# A minibinder on the helical surface of DNA polymerase III subunit theta

The surface covered by the starting binder lay along a helix near the C-terminus of DNA polymerase III subunit theta from Proteus mirabilis. It displayed isoleucines, leucines and tyrosines, interspersed with polar and basic side chains. Every structure and binding outcome described here was predicted by computation, and none was measured in an experiment.

Target sequence: MCYESRKLNSRRKDKINVDLAASGVAYKERLNMPVVASEVGRQQPAHLREYFNERLAFYRERSKTLPDSKLVQYLKIEQIIRLYLLITSYCKLHHRSFL

Starting binder, 73 residues in three helices: EPLWAESFTKLSNLLEEAETLEELQIVQAGIAAVEEGIEKIVKSGEIPTEQEIKEILEMGIEYVEKELKELNQ

Predicted complex (target, then binder):
Amino acid sequence: MCYESRKLNSRRKDKINVDLAASGVAYKERLNMPVVASEVGRQQPAHLREYFNERLAFYRERSKTLPDSKLVQYLKIEQIIRLYLLITSYCKLHHRSFL
Amino acid sequence: EPLWAESFTKLSNLLEEAETLEELQIVQAGIAAVEEGIEKIVKSGEIPTEQEIKEILEMGIEYVEKELKELNQ
């Protein structure tokens, strides 16, 4: 029951998660932090792997023009968004008070 | 406002205040521990309560604050 009512929300979260994964890879690469782009790409849903590659290319190019301080700032924001999405997916399942 | 909102904001502020890569790595480790704690409850077949999420966040904050204090000595 909960899983079916969450499918629409899950599709939107999948695209957000793929976009965050792509920017995270590009920014970590630019900062010489450990990351393996191909492994992260394999972890994405199969139907969104081309989207991941497109976003990765975009963020790799964008990271060339940004100072290190901005890349760190973006990594921070992305990590907090990911944690928030994790927490709220469980809280939404627990509360199911709408619909 | 959920019970965990204040704790989440506090952890977010610790991340924002990290200035060096060492500090960033400490806060990231605390966030990873929070994620792991939540996932352990889910793997046991439970749904985490707001109070449990708050408590796990507070454990992560305590870890980060301790490690940052030791780093800055």

Each design was made from the best binder up to that point, called the template, and compared with it. Changes always refer to binder residues.

## The hydrophobic face of the target helix

The change L57->Y replaced a helix 3 leucine that rested against target I87. With it, predicted binding weakened greatly, and the starting binder remained the template. The variant could not be placed reliably on the target, so the idea that tyrosine was too bulky here is only an inference.

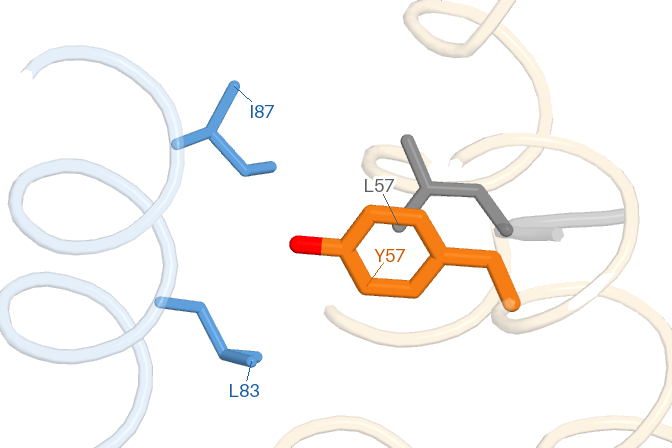
L57->Y near target L83 and I87, with the old side chain in gray, the new one in orange and target residues in blue. Throughout, dashed lines are the polar contacts of just the one model drawn; the description keeps to bonds found in a majority of the models.

The next design combined S12->A in helix 1, where serine touched target I80, with V42->P in helix 2, where valine touched target Y90. The binder bearing both was predicted to perform like the template and was not kept. A12 still met target I80, while P42 had no stable partner. New contacts from binder E39 to target L86 and from binder I47 to target Y90 may have compensated.

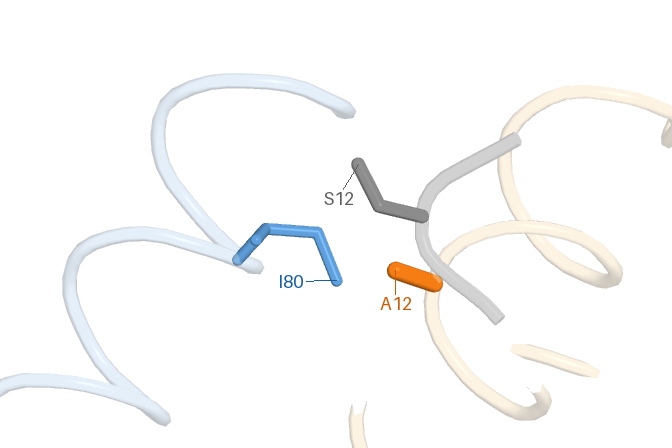
S12->A beside target I80.

W4->Y altered a helix 1 tryptophan that spread over target Y84, I87, T88 and C91. The result was computed to bind about as tightly as the template, which stayed in place. Y4 retained target I87 and hydrogen-bonded to target H94, while binder L57 lost its contact. The polar bond perhaps offset the smaller ring.

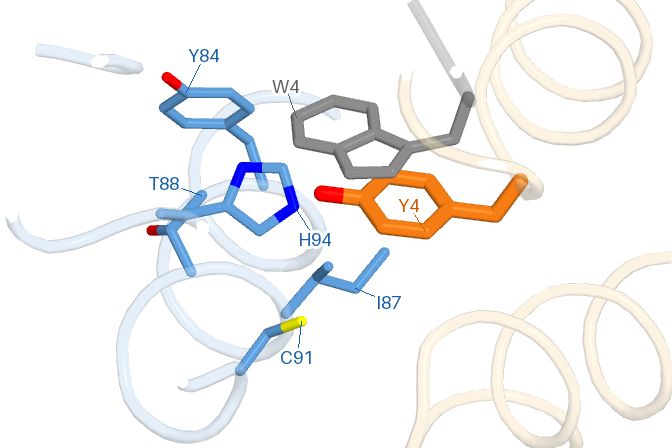
W4->Y among target Y84, I87, T88, C91 and H94.

## Around target K76 and Q79

Q28->H exchanged a helix 2 glutamine that lay against target Q79. When it was introduced, predicted binding stayed about the same, and the template was retained. H28 added a hydrogen bond to target Q79, while binder I38 lost touch with target Y90. Hydrogen bonds compete with water, which may explain the lack of gain.

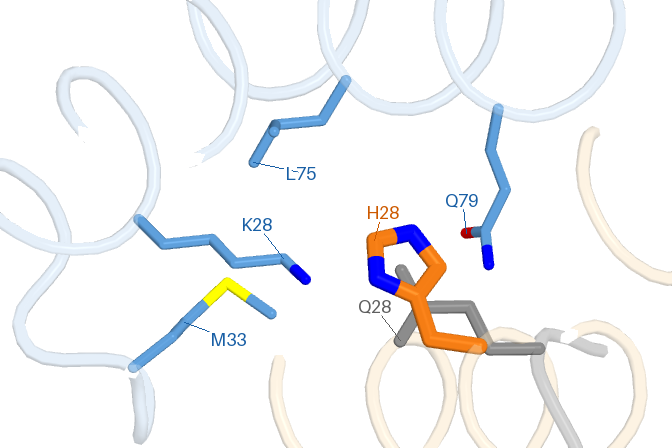
Q28->H with target K28, M33, L75 and Q79.

F8->V shrank a helix 1 residue nestled among target I80, L83, Y84 and I87, and L24->W enlarged a helix 2 residue touching target K76. This binder fell far short of the template in the prediction and was set aside. No dependable binding arrangement emerged. A cavity at position 8 or crowding at position 24 could have been responsible.

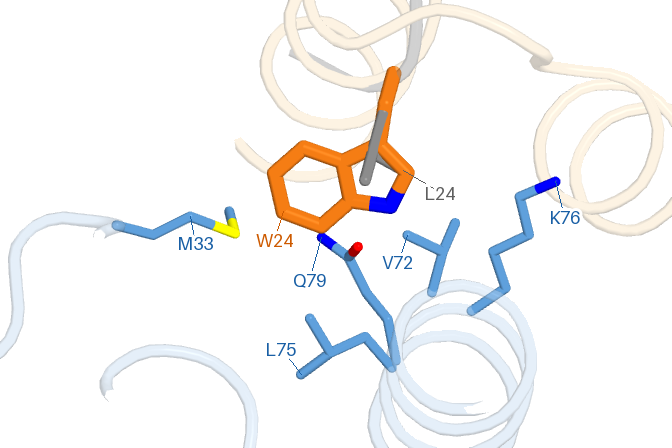
L24->W, with the variant laid onto the earlier design's pose, near target M33, V72, L75, K76 and Q79.

Q25->A and Q28->L replaced two helix 2 glutamines, the first without a lasting target contact and the second against target Q79. The resulting binder was predicted to be far tighter and became the template, carrying both changes forward. L28 reached target K28, L75 and Q79, and A25 grazed target M33. Binder L24 and I31 gained target V72 and L83, respectively, although binder L15 lost target I80. Leucine probably suited target L75 and the neighboring hydrocarbon stems better than glutamine or histidine had, but its contribution was not separated from that of A25.

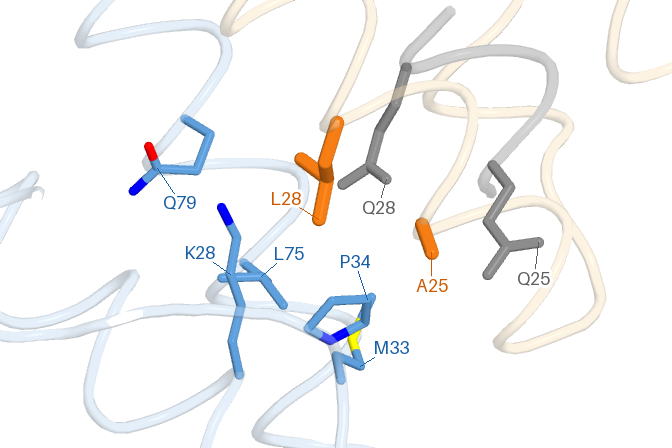
Q28->L and Q25->A near target K28, M33, P34, L75 and Q79.

L15->Y in helix 1 and I38->Y in helix 2 replaced a leucine touching target K76 and an isoleucine touching target I87 and Y90. With these in place, predicted binding dropped sharply, and neither was kept. Y15 stayed by target K76, while Y38 met target L86 and I87 and hydrogen-bonded to the L86 backbone. The binder shifted, separating its L24 from target K76 and its V42 from target Y90. Making room for one or both rings apparently cost packing elsewhere.

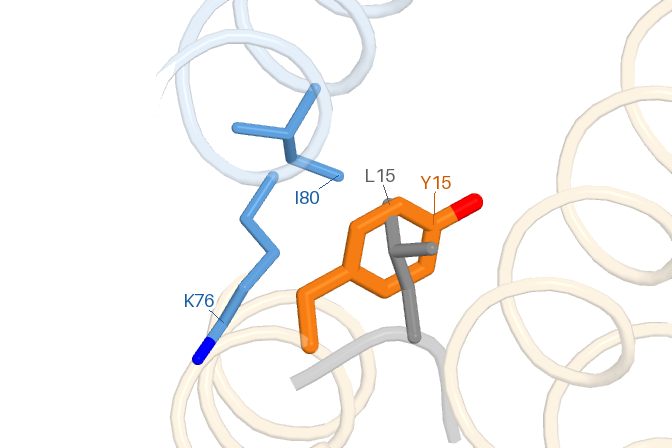
L15->Y beside target K76 and I80.

S12->A, at the contact with target I80, was next paired with L21->F, at a helix 2 leucine that brushed target L31, M33 and V72. This binder greatly underperformed the template in the prediction and was dropped. A12 kept its partner, F21 only grazed target V72, and binder I31 lost target L83. Since A12 had been tolerated in an earlier pairing, a poorly fitting phenylalanine was the likelier cause, though it was not tried alone.

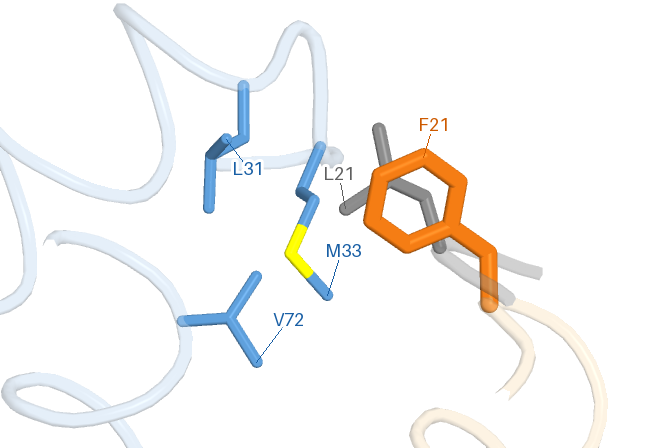
L21->F near target L31, M33 and V72.

## From target R82 to H94

In helix 2, I31->S replaced an isoleucine lying against target L83, and E35->K replaced a glutamate that formed a salt bridge with target R82 and touched target L86. The pair gave a looser predicted binder and was not adopted. S31 touched target Q79 instead, and K35 kept target L86 without the salt bridge. Lost hydrophobic bulk, reversed charge or both seemingly outweighed new packing by binder L15 and V34.

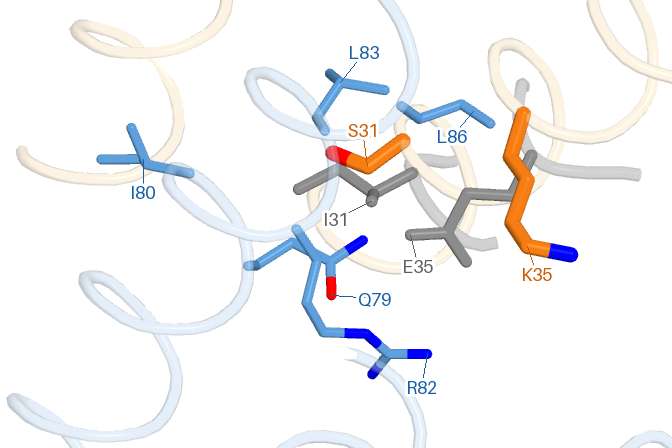
E35->K and I31->S with target Q79, I80, R82, L83 and L86.

V42->Y enlarged the valine that met target Y90 near the end of helix 2. On its introduction, predicted binding held about level, and the template stood. Y42 contacted target Y90 and L93, and binder E39 gained target L86. As proline had also been tolerated, this position probably contributed little.

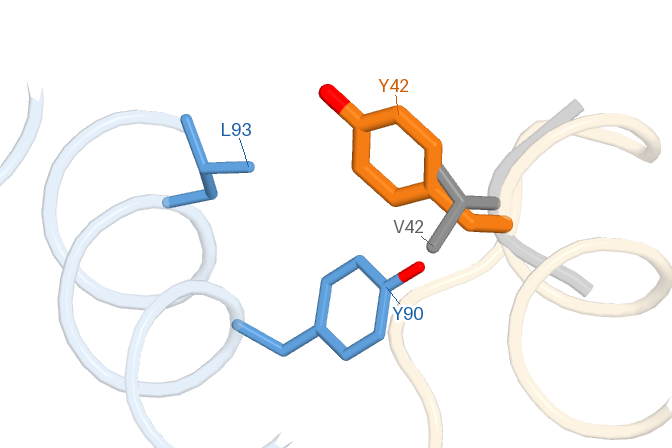
V42->Y beside target Y90 and L93.

E35->M removed the glutamate beside target R82 and L86, while L57->H removed the helix 3 leucine that had touched target I87 in the starting complex. The binder bearing them was predicted to do far worse than the template and was discarded. Its position on the target was too uncertain to assign contacts. Loss of the salt bridge was one plausible cause, and a polar ring at position 57, recalling the earlier tyrosine, was another.

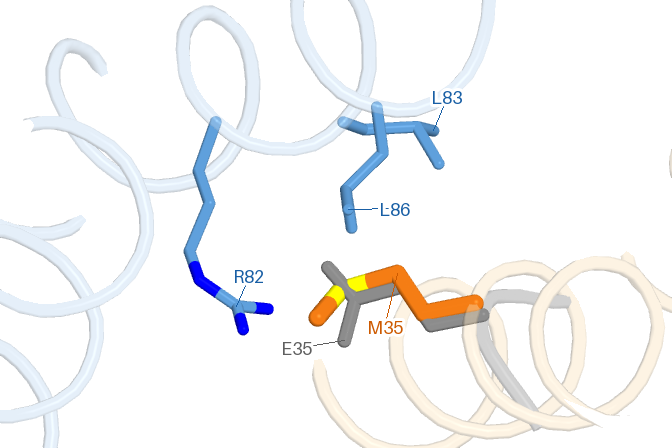
E35->M, with the variant laid onto the earlier design's pose, near target R82, L83 and L86.

I47->N altered the loop between helices 2 and 3, where isoleucine leaned on target H94. The resulting binder was modelled as about equally tight and did not replace the template. N47 made only glancing contact with target Y90, suggesting that the packing against target H94 was dispensable.

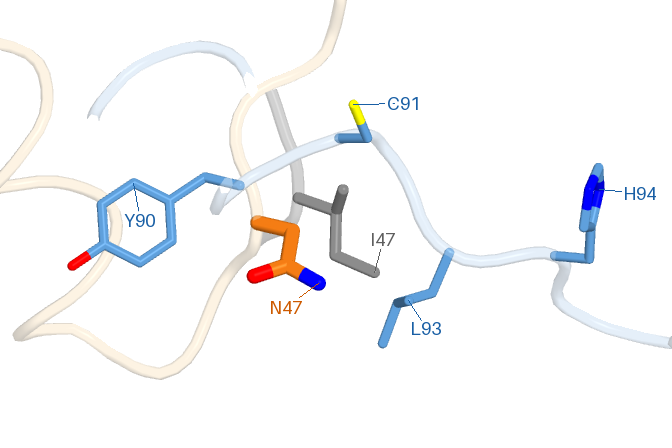
I47->N near target Y90, C91, L93 and H94.

W4->Y, at the tryptophan covering target Y84, I87 and T88, was combined with E39->K, at a helix 2 glutamate that skimmed target L86 and Y90. With both introduced, predicted binding was about unchanged, and the template remained. The binder shifted, Y4 touched only target I87, and K39 lay against target L86, close to the like charge of target R82. The contacts did not explain why this cost so little.

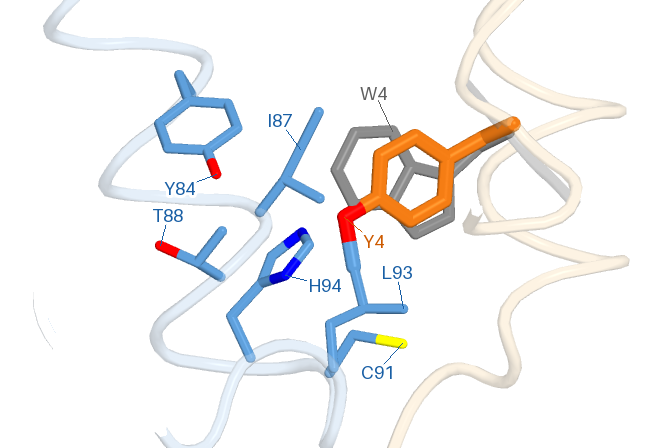
W4->Y with target Y84, I87, T88, C91, L93 and H94.

E35->R, made alone, reversed the charge of the glutamate that paired with target R82 and touched target L86. This binder underperformed the template in the prediction and was not kept. R35 hydrogen-bonded to target Q79 and lay against target R82 and L86, while binder L15, V34 and I38 gained contacts. Replacing a salt bridge with adjacent positive charges probably outweighed those additions, consistent with the designs containing K35 and M35.

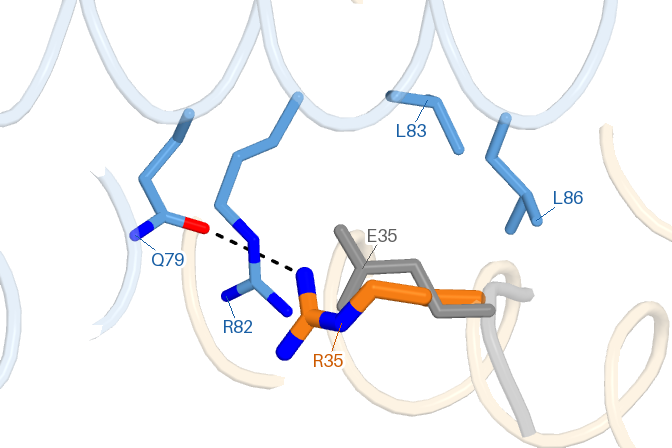
E35->R among target Q79, R82, L83 and L86.

## Beside target V72

L24->T placed a smaller, more polar residue early in helix 2, where leucine touched target M33, V72 and K76. The result was a tighter predicted binder, which became the template. T24 kept target V72 and K76 as the binder shifted. Binder E22 picked up target M33, and binder L15 gained target I80 and a backbone hydrogen bond to target K76. Binder E16 lost its bond to that lysine, and binder F8 and I31 lost target I87 and L83, respectively. A compact side chain may have let the helices settle more favorably, which would also fit the result with W24.

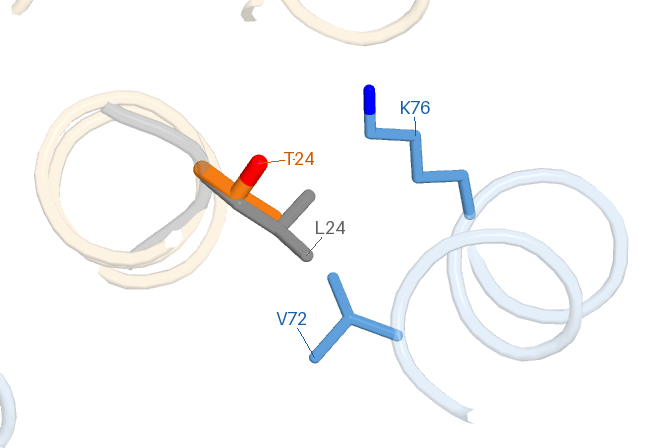
L24->T, with the old binder laid onto the new pose, beside target V72 and K76.

## The target's N-terminal region and middle helix

A33->M lengthened a helix 2 alanine lying against target D19 and L20. Alongside it, E55->M replaced a helix 3 glutamate that touched target L8, hydrogen-bonded to its backbone and formed a salt bridge with target K13. When both were introduced, predicted binding weakened, and the template was kept. Neither methionine held a lasting contact, and the binder moved, with its E22, T24 and A25 losing target M33, V72 and L31, respectively, despite some gains nearby. Crowding at position 33 or lost polar bonds at position 55 could account for this.

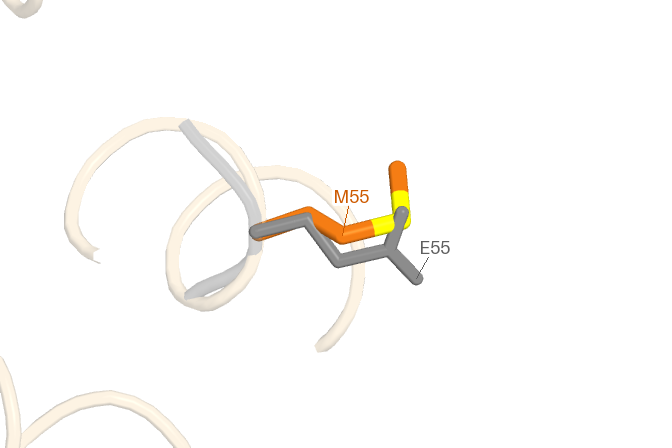
E55->M, with the old binder laid onto the new pose and no target residue close enough to be drawn.

E36->M replaced a helix 2 glutamate that formed a salt bridge with target R55 and rested on target F58 and Y59. The binder bearing it performed like the template in the prediction and was not carried forward. M36 kept both aromatic partners without the salt bridge, and binder E39 lost its hydrogen bond to target Y90. Packing against the rings seemed to matter more here than charge.

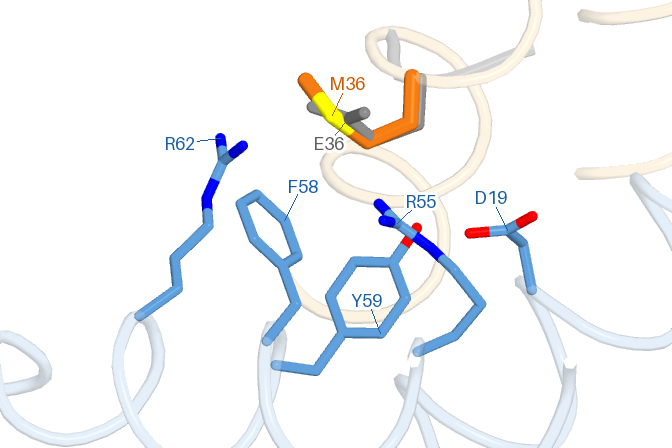
E36->M among target D19, R55, F58, Y59 and R62.

T49->W changed a loop threonine that touched target E4 and R6 and hydrogen-bonded to the R6 backbone. M59->D changed a helix 3 methionine lying against target K13 and I16. Together they gave a looser predicted binder, which was set aside. W49 met target H94 instead, D59 had no stable partner, and the binder shifted, again losing contacts at its positions 22, 24 and 25 while gaining some others. Either the bulky ring or a charge in place of hydrophobic packing may have disengaged the target's N-terminal region.

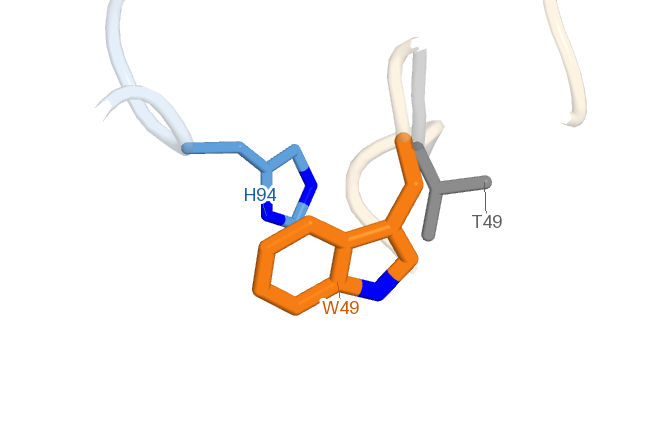
T49->W, with the old binder laid onto the new pose, beside target H94.

V42->Y was also made on the T24 template, where valine still touched target Y90. With this change, predicted binding stayed about the same, and valine was retained. Y42 again reached target Y90 and L93, supporting the inference that extra contact at this edge added little.

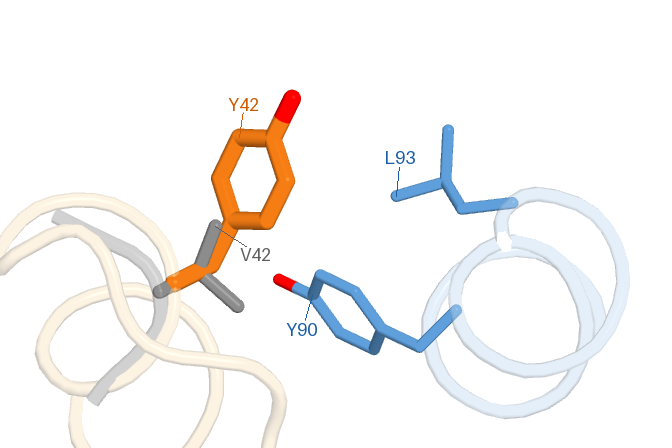
V42->Y next to target Y90 and L93.

## The whole interface

The best design overall carried Q25->A, Q28->L and L24->T. It was predicted to bind far better than the starting binder, and its interface was modelled with confidence.

Final binder sequence: EPLWAESFTKLSNLLEEAETLEETAIVLAGIAAVEEGIEKIVKSGEIPTEQEIKEILEMGIEYVEKELKELNQ

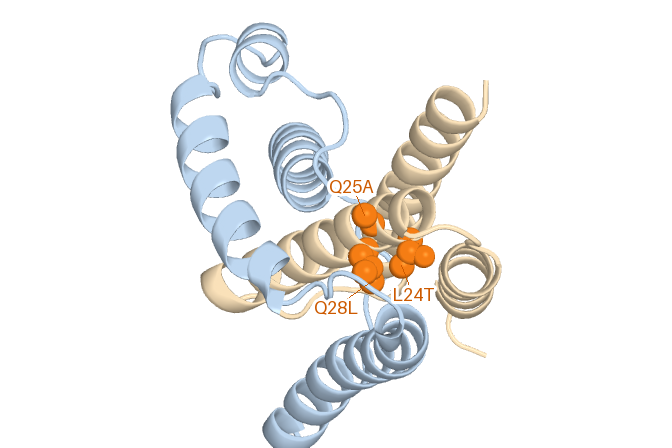
The whole final complex, with the target in pale blue, the binder in pale orange and side chains that differ from the start as orange spheres.

The predictions favored a hydrophobic face against the target helix from I80 to Y90, supplied by binder W4, F8, L15 and I38, with tyrosine tolerated at position 4. Early in helix 2, they favored compact T24 beside target V72 and K76, and the nonpolar pair A25 and L28 against target Y27, L31, L75 and Q79. They also favored leucine at binder position 57 and an acidic side chain at position 35, which in the final complex formed salt bridges with target R62 and R82. Binder positions 12, 36, 39, 42 and 47 each accepted a substitution with little predicted effect.

The clearest things to avoid were tyrosine at binder position 57 and a positive charge at 35. Evidence from paired changes, which is less certain, also argued against shrinking F8 or I31, placing aromatic rings at 15, 21, 24 or 38, and disturbing A33, T49, E55 and M59 where they met the target's N-terminal region. Added contacts alone did not reliably improve predicted binding, which appeared to depend more on matching size and charge to each part of the surface.